# Substitutions in a minibinder against a bacterial RidA family protein

The target is a bacterial RidA family protein: MKARKIVCEGLGRLPAFCHAVVAGDFIYVSGTLGTKPNTTELVQGGTGPQTSQALLNIKTILEECGASLEDVVKVNVFLSDMDEFQEMNQAYLEAIGSDPPARITVGNARLAFGAKVEIDCIAYKPQDR

The starting binder is: SEYKEYVKTLSDEELIKEHDEVSEESRKASKEGAPSAVRFRLAAMYAATAIELMKRGLYKDYQ

Backbone model:
Amino acid sequence: MKARKIVCEGLGRLPAFCHAVVAGDFIYVSGTLGTKPNTTELVQGGTGPQTSQALLNIKTILEECGASLEDVVKVNVFLSDMDEFQEMNQAYLEAIGSDPPARITVGNARLAFGAKVEIDCIAYKPQDR
Amino acid sequence: SEYKEYVKTLSDEELIKEHDEVSEESRKASKEGAPSAVRFRLAAMYAATAIELMKRGLYKDYQ
Repeated sequence: MKARKIVCEGLGRLPAFCHAVVAGDFIYVSGTLGTKPNTTELVQGGTGPQTSQALLNIKTILEECGASLEDVVKVNVFLSDMDEFQEMNQAYLEAIGSDPPARITVGNARLAFGAKVEIDCIAYKPQDR
Repeated sequence: SEYKEYVKTLSDEELIKEHDEVSEESRKASKEGAPSAVRFRLAAMYAATAIELMKRGLYKDYQ
């Protein structure tokens, strides 16, 4: 079965990539910024709000795939400034909750559009057999 | 958290107002280089209000 390329209506994107790919039981979500719905404009307020919005955008993408944030098994977080790790982490914990996935965080990344954070993830959503 | 539980008690209109106020405070805190304790608290509050708006189906309509 071929992988499905997902473009989520209501979220901005560039032509070079889709929002997610569904391949078997796994969902691969593209690098996601804290942009306002239907735009490529970053939310104001810096790293905290941008983290929240990026995770909510990821949640929207996962819902289009029939999954949710609870299905995420791996997260990659890229920060422009590692000194803002704890600000990111506060927002992240509110969205992800008490059963977190595997995660890596990398700082000193120069991100598109002057973003403070970029997040991608992998979800695992096995189908009923 | 106690704030997350408080947020659940708000009416739709109160929640929209709360999120707007937290968003503006976050913008000011970022622009002015507020102390880390303030930025951490605002980050958690922003997330809690945004998540609740989304659960109620208000977030996209609000924007």

Every structure and every effect on binding described here is a computational prediction, not a measurement.

1. What happens to binding when the starting binder takes the substitutions F40K+Y59F? It is predicted to fall sharply. Originally, F40 on binder helix 3 rests against target Q86, E87 and Q90, while the binder's loop residue Y59 touches target Q53 and L56 and hydrogen-bonds to Q53. The variant cannot be placed reliably on the target, and this trial alone cannot separate the two substitutions.

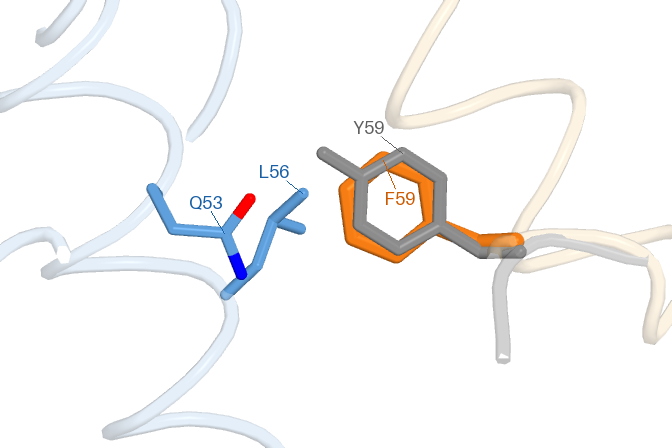
Y59F is overlaid on the earlier structure near target Q53 and L56, with the old side chain gray, the new one orange and target residues blue. These views use one predicted model apiece and draw its polar contacts as dashes; the text follows the consensus of the predictions, so the two can differ.

2. How does Y59F alone rank against the incumbent, the best design so far? About level in predicted binding, so it is not kept. Phenylalanine lacks the hydroxyl and loses the hydrogen bond to target Q53, but its ring still meets Q53 and L56. Binder Q63 also gains contact with target P37. The hydrogen bond appears dispensable.

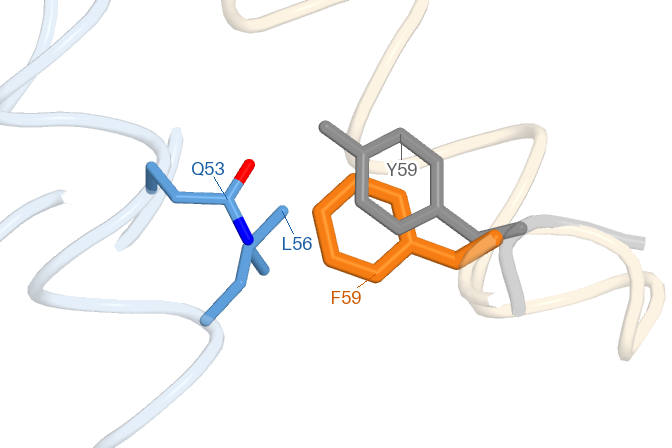
Y59F is shown beside target Q53 and L56.

3. Does the binder with F40K alone bind the target better or worse than the incumbent? Far worse, the prediction says, with no dependable bound arrangement. This substitution is enough to explain trial 1. Although target E87 is acidic, a positive charge apparently cannot replace the ring's nonpolar packing.

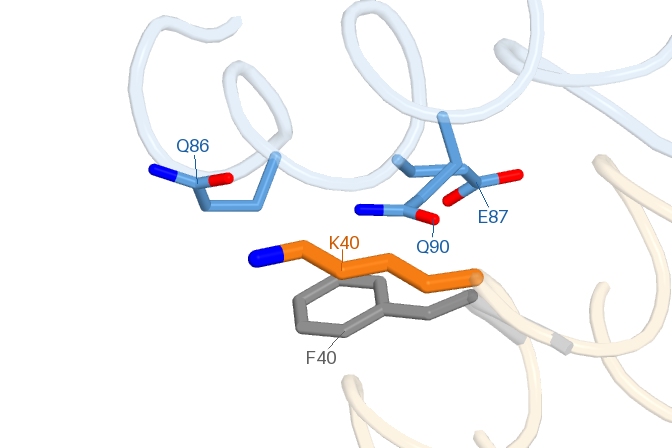
F40K is overlaid on the earlier structure near target Q86, E87 and Q90.

4. Does S26F outperform the incumbent? No, it is predicted to bind much less well. The small serine on binder helix 2 only grazes target G45 and P49. With phenylalanine no clear binding position emerges, suggesting that the gap is too narrow for a ring.

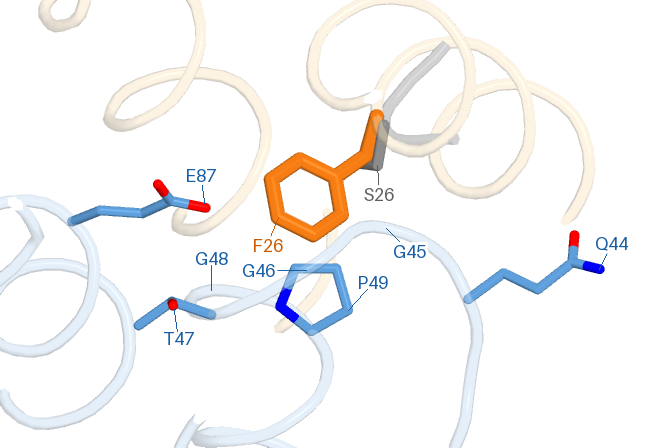
S26F is overlaid on the earlier structure near target Q44 through P49.

5. What happens to binding with S26L+F40K? It is expected to drop steeply. The binder gains bulk beside target G45 and P49, loses its ring beside Q86, E87 and Q90, and has no convincing fit. Since F40K is damaging alone, the effect of S26L remains unknown.

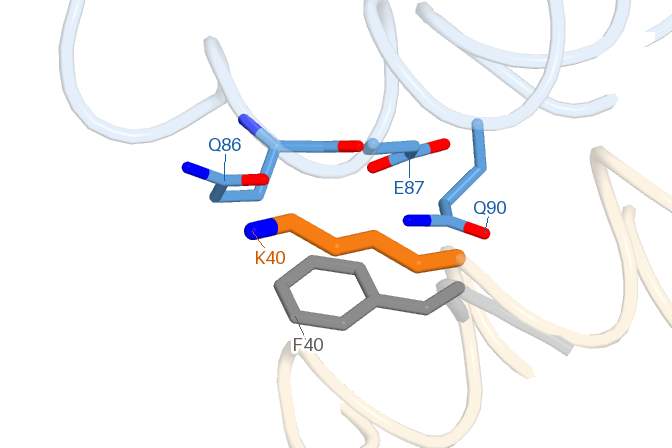
F40K from this pair is overlaid on the earlier structure near target Q86, E87 and Q90.

6. Where does A43E rank against the incumbent? Far below it in modelled binding. The alanine on binder helix 3 brushes target G48, S52, E87, Q90 and A91. The variant's placement is uncertain, but glutamate may crowd this space and repel E87.

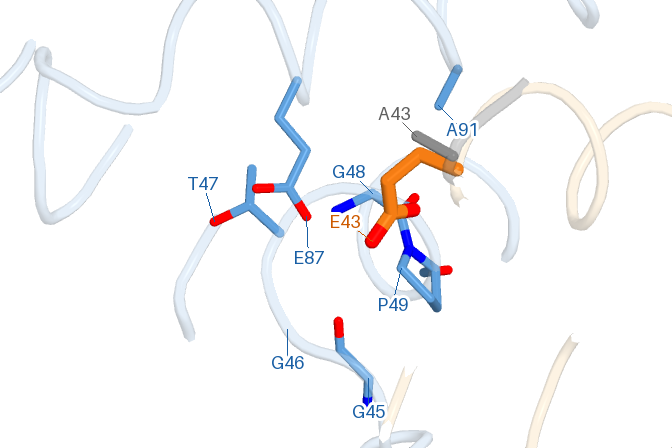
A43E is overlaid on the earlier structure near target G45 through P49, E87 and A91.

7. Does the R39L variant bind more or less tightly than the incumbent? Much less tightly, by prediction. R39 on binder helix 3 forms a salt bridge with target E87, which uncharged leucine cannot make. No trustworthy complex emerges, suggesting that this charge pair helps anchor the helix.

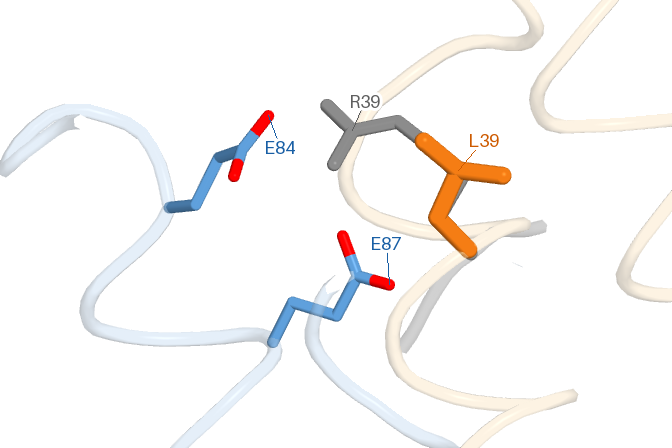
R39L is overlaid on the earlier structure near target E84 and E87.

8. Does A47L beat the incumbent? No, its computed binding is far poorer. A47 on binder helix 3 lies against target E94, whereas the leucine variant has no reliable placement. The helix probably sits too close to the target here to admit a larger side chain.

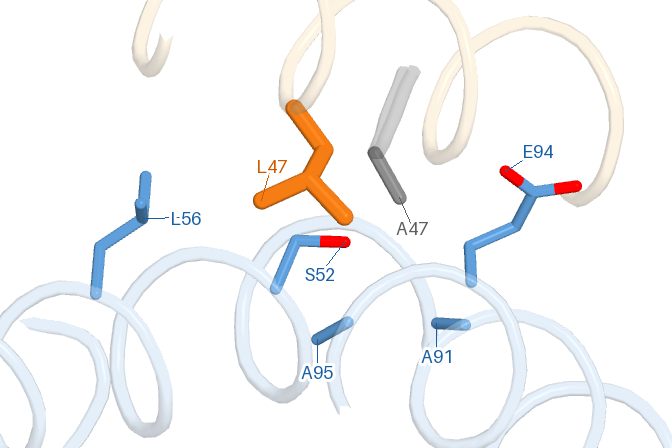
A47L is shown among target S52, L56, A91, E94 and A95.

9. What does A44K do to binding? The prediction is a large loss. A44 on binder helix 3 lightly touches target Q90 and E94. Lysine could in principle pair with E94, yet the variant finds no clear fit, and the contacts do not explain why.

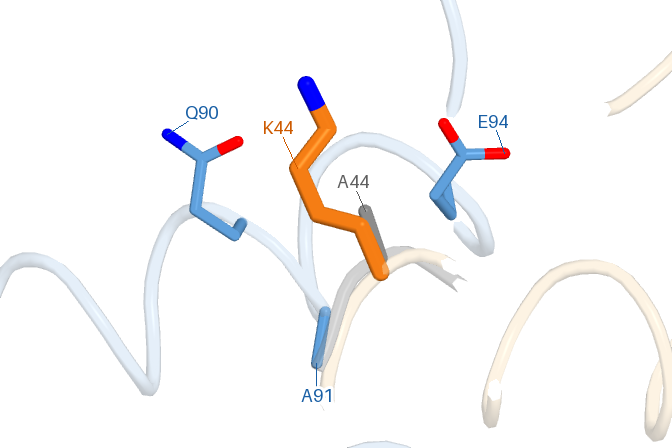
A44K is overlaid on the earlier structure near target Q90, A91 and E94.

10. How does F40M rank against the incumbent? Far above it in predicted binding, so this variant becomes the incumbent. Where phenylalanine meets target Q86, E87 and Q90, methionine rests against Q86, and binder Q63 gains contact with target P37. That contact also appears in trial 2 without benefit, so the contacts hardly explain the gain. A flexible nonpolar chain may suit this surface better than a rigid ring.

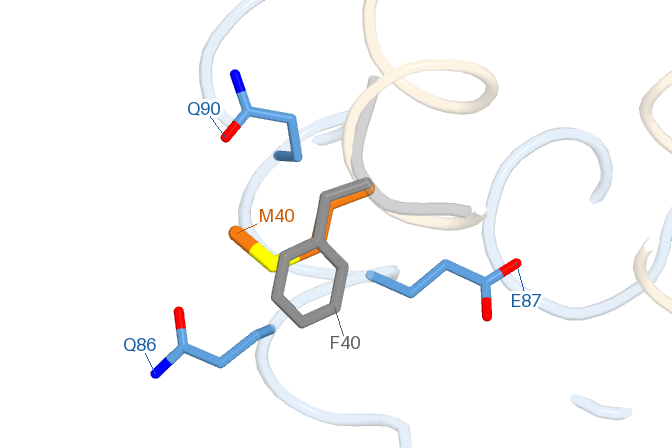
F40M is shown beside target Q86, E87 and Q90.

11. With A47F added, does the binder hold the target better or worse than the incumbent does? Far worse in the model. The alanine's contact with target E94 gives way to an ill-defined complex. Together with A47L, this points to a tight size limit.

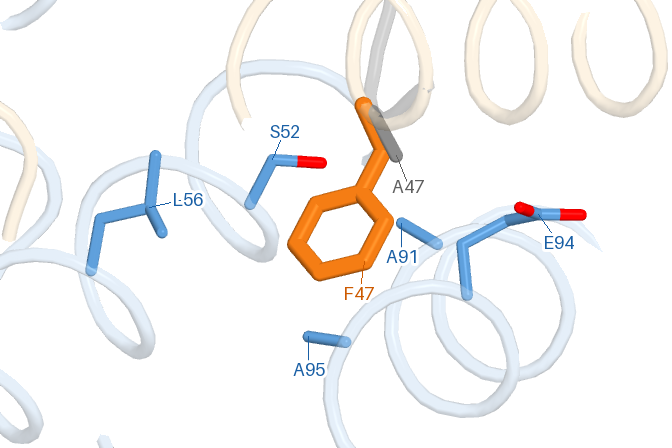
A47F is overlaid on the earlier structure near target S52, L56, A91, E94 and A95.

12. Does S30K+M54D outperform the incumbent? No, it is predicted to bind far less well. In the incumbent, S30 on helix 2 meets target G45, and M54 on helix 3 meets target L56 and K59. The variant cannot be positioned with confidence. Lysine may crowd the target loop, or aspartate may sit poorly against nonpolar L56, but neither is tested alone.

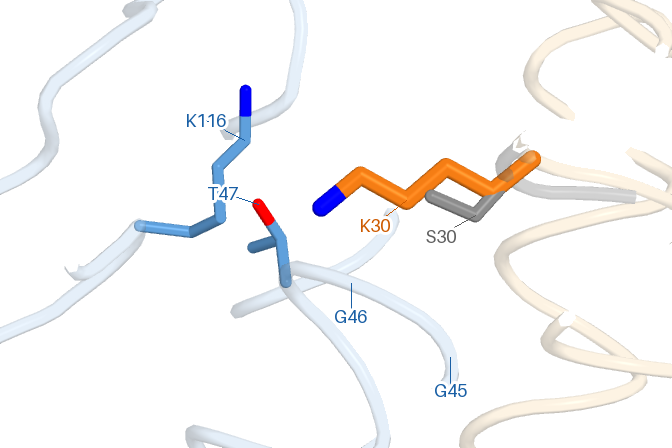
S30K is overlaid on the earlier structure near target G45, G46, T47 and K116.

13. What happens to binding with A43L? It is computed to fall sharply. The incumbent's A43 nestles against target E87, while the variant has no settled fit. With both charged glutamate and neutral leucine faring badly here, size is the likely shared problem.

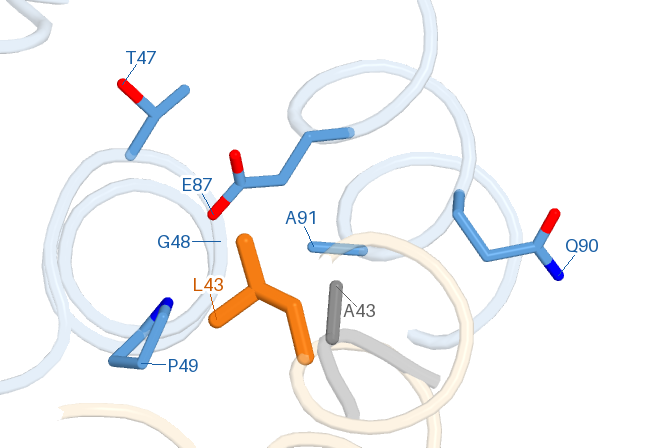
A43L is overlaid on the earlier structure near target T47 through P49, E87, Q90 and A91.

14. Where does K4V+M54V rank against the incumbent? Above it in predicted binding, and both substitutions are carried forward. Position 4 on binder helix 1 only skims target E94, before and after. Binder V54 keeps methionine's contact with target L56 but not K59. In the binder's tail, D61 gains packing against target K36 and a backbone hydrogen bond to Q53. Binder Y62 gains contact with target L56, while binder Y59 loses its packing against target Q53. The shorter valine at 54 may let the tail settle closer, though neither substitution can be credited separately.

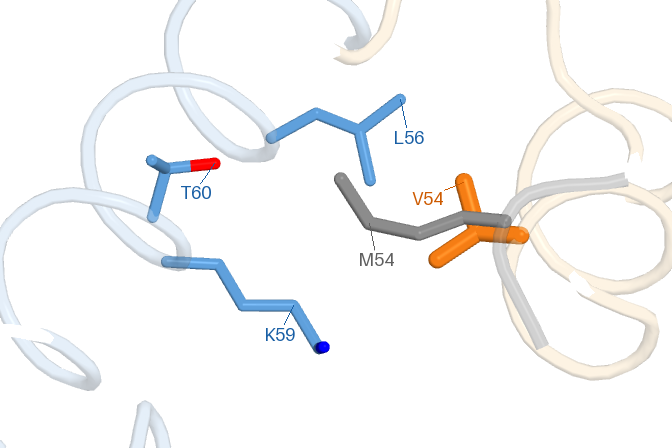
M54V is shown beside target L56, K59 and T60.

15. Does M40K leave the binder gripping the target more or less firmly than the incumbent? Much less firmly, as modelled. In the incumbent, M40 lies against target Q86 and Q90, but with lysine no reliable complex forms. Both side chains are long and flexible, so the charge is probably what this site rejects.

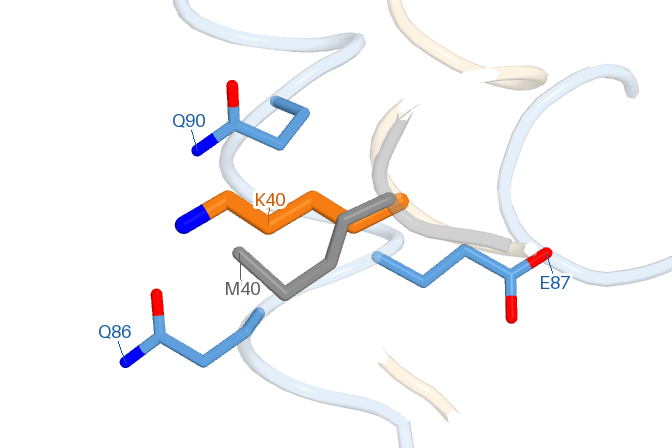
M40K is overlaid on the earlier structure near target Q86, E87 and Q90.

16. Does M40K+I51L outdo the incumbent? No, its expected binding is far weaker. I51 on binder helix 3 contacts target E94 and A95, but the variant's contacts are uncertain. Replacing the methionine beside target Q86 and Q90 with lysine is sufficient for such a loss, and I51L does not rescue it.

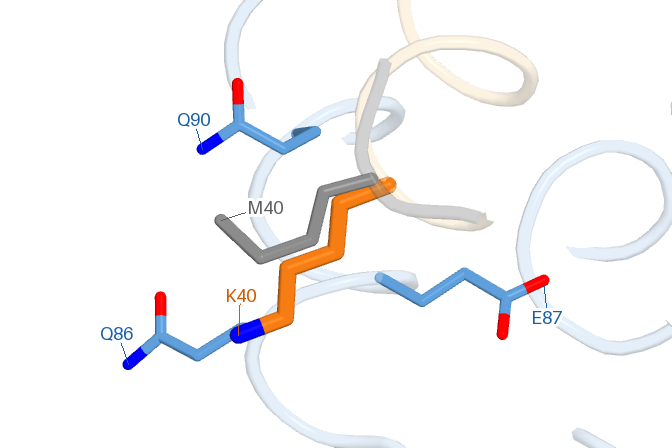
M40K from this pair is overlaid on the earlier structure near target Q86, E87 and Q90.

17. What happens to binding with I51L alone? It is predicted to stay about the same, so the incumbent keeps I51. Leucine meets target E94 and A95 just as isoleucine does, suggesting that either branching pattern fits.

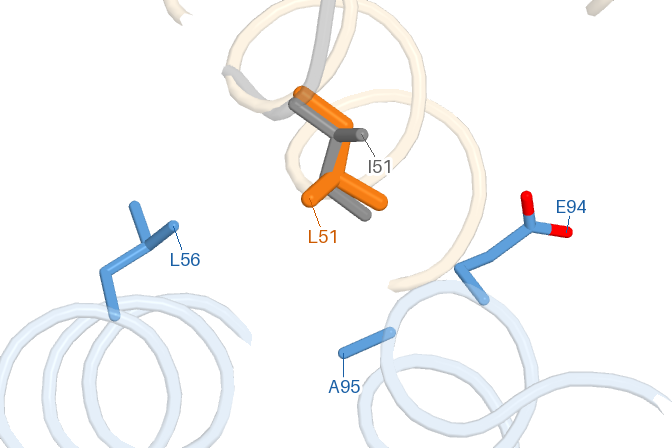
I51L is shown beside target L56, E94 and A95.

The best design overall carries K4V+F40M+M54V and is predicted to bind far better than the starting binder, with a confidently modelled interface: SEYVEYVKTLSDEELIKEHDEVSEESRKASKEGAPSAVRMRLAAMYAATAIELVKRGLYKDYQ

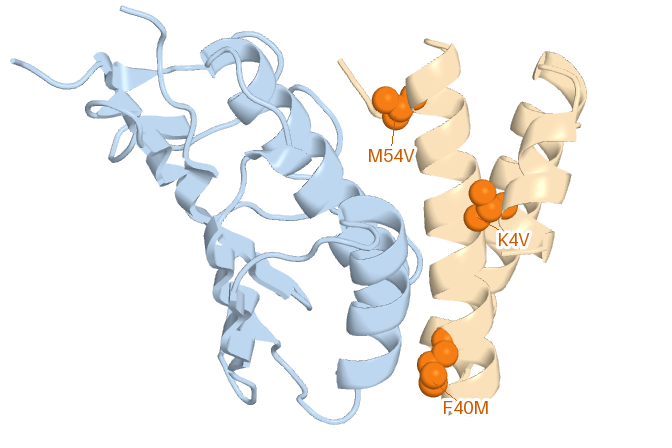
The final complex shows the target in pale blue and the binder in pale orange, with the K4V+F40M+M54V side chains as orange spheres.

What does this target want from a binder? The predictions favor a closely seated helix 3, with arginine at 39 pairing with target E87 and methionine at 40 against target Q86 and Q90. They favor alanine at binder positions 43, 44 and 47, and isoleucine or leucine at 51 against target E94 and A95. Valine at 54, against target L56, is favored in combination with K4V.

Other contacts complete the modelled interface, though their individual worth is untested. Binder Y46 lies against target P49 and S52, and binder S23, R27 and S30 engage the target loop at Q44 and G45. Binder D61 meets target K36 and Q53, while binder Y62 touches target L56 and hydrogen-bonds to T60 and E63. At binder position 59, tyrosine and phenylalanine serve about equally in the starting design.

The predictions argue against lysine at binder positions 40 or 44, removing the charge at 39, a bulky ring at 26, large side chains at 43 or 47, and the pair S30K+M54D.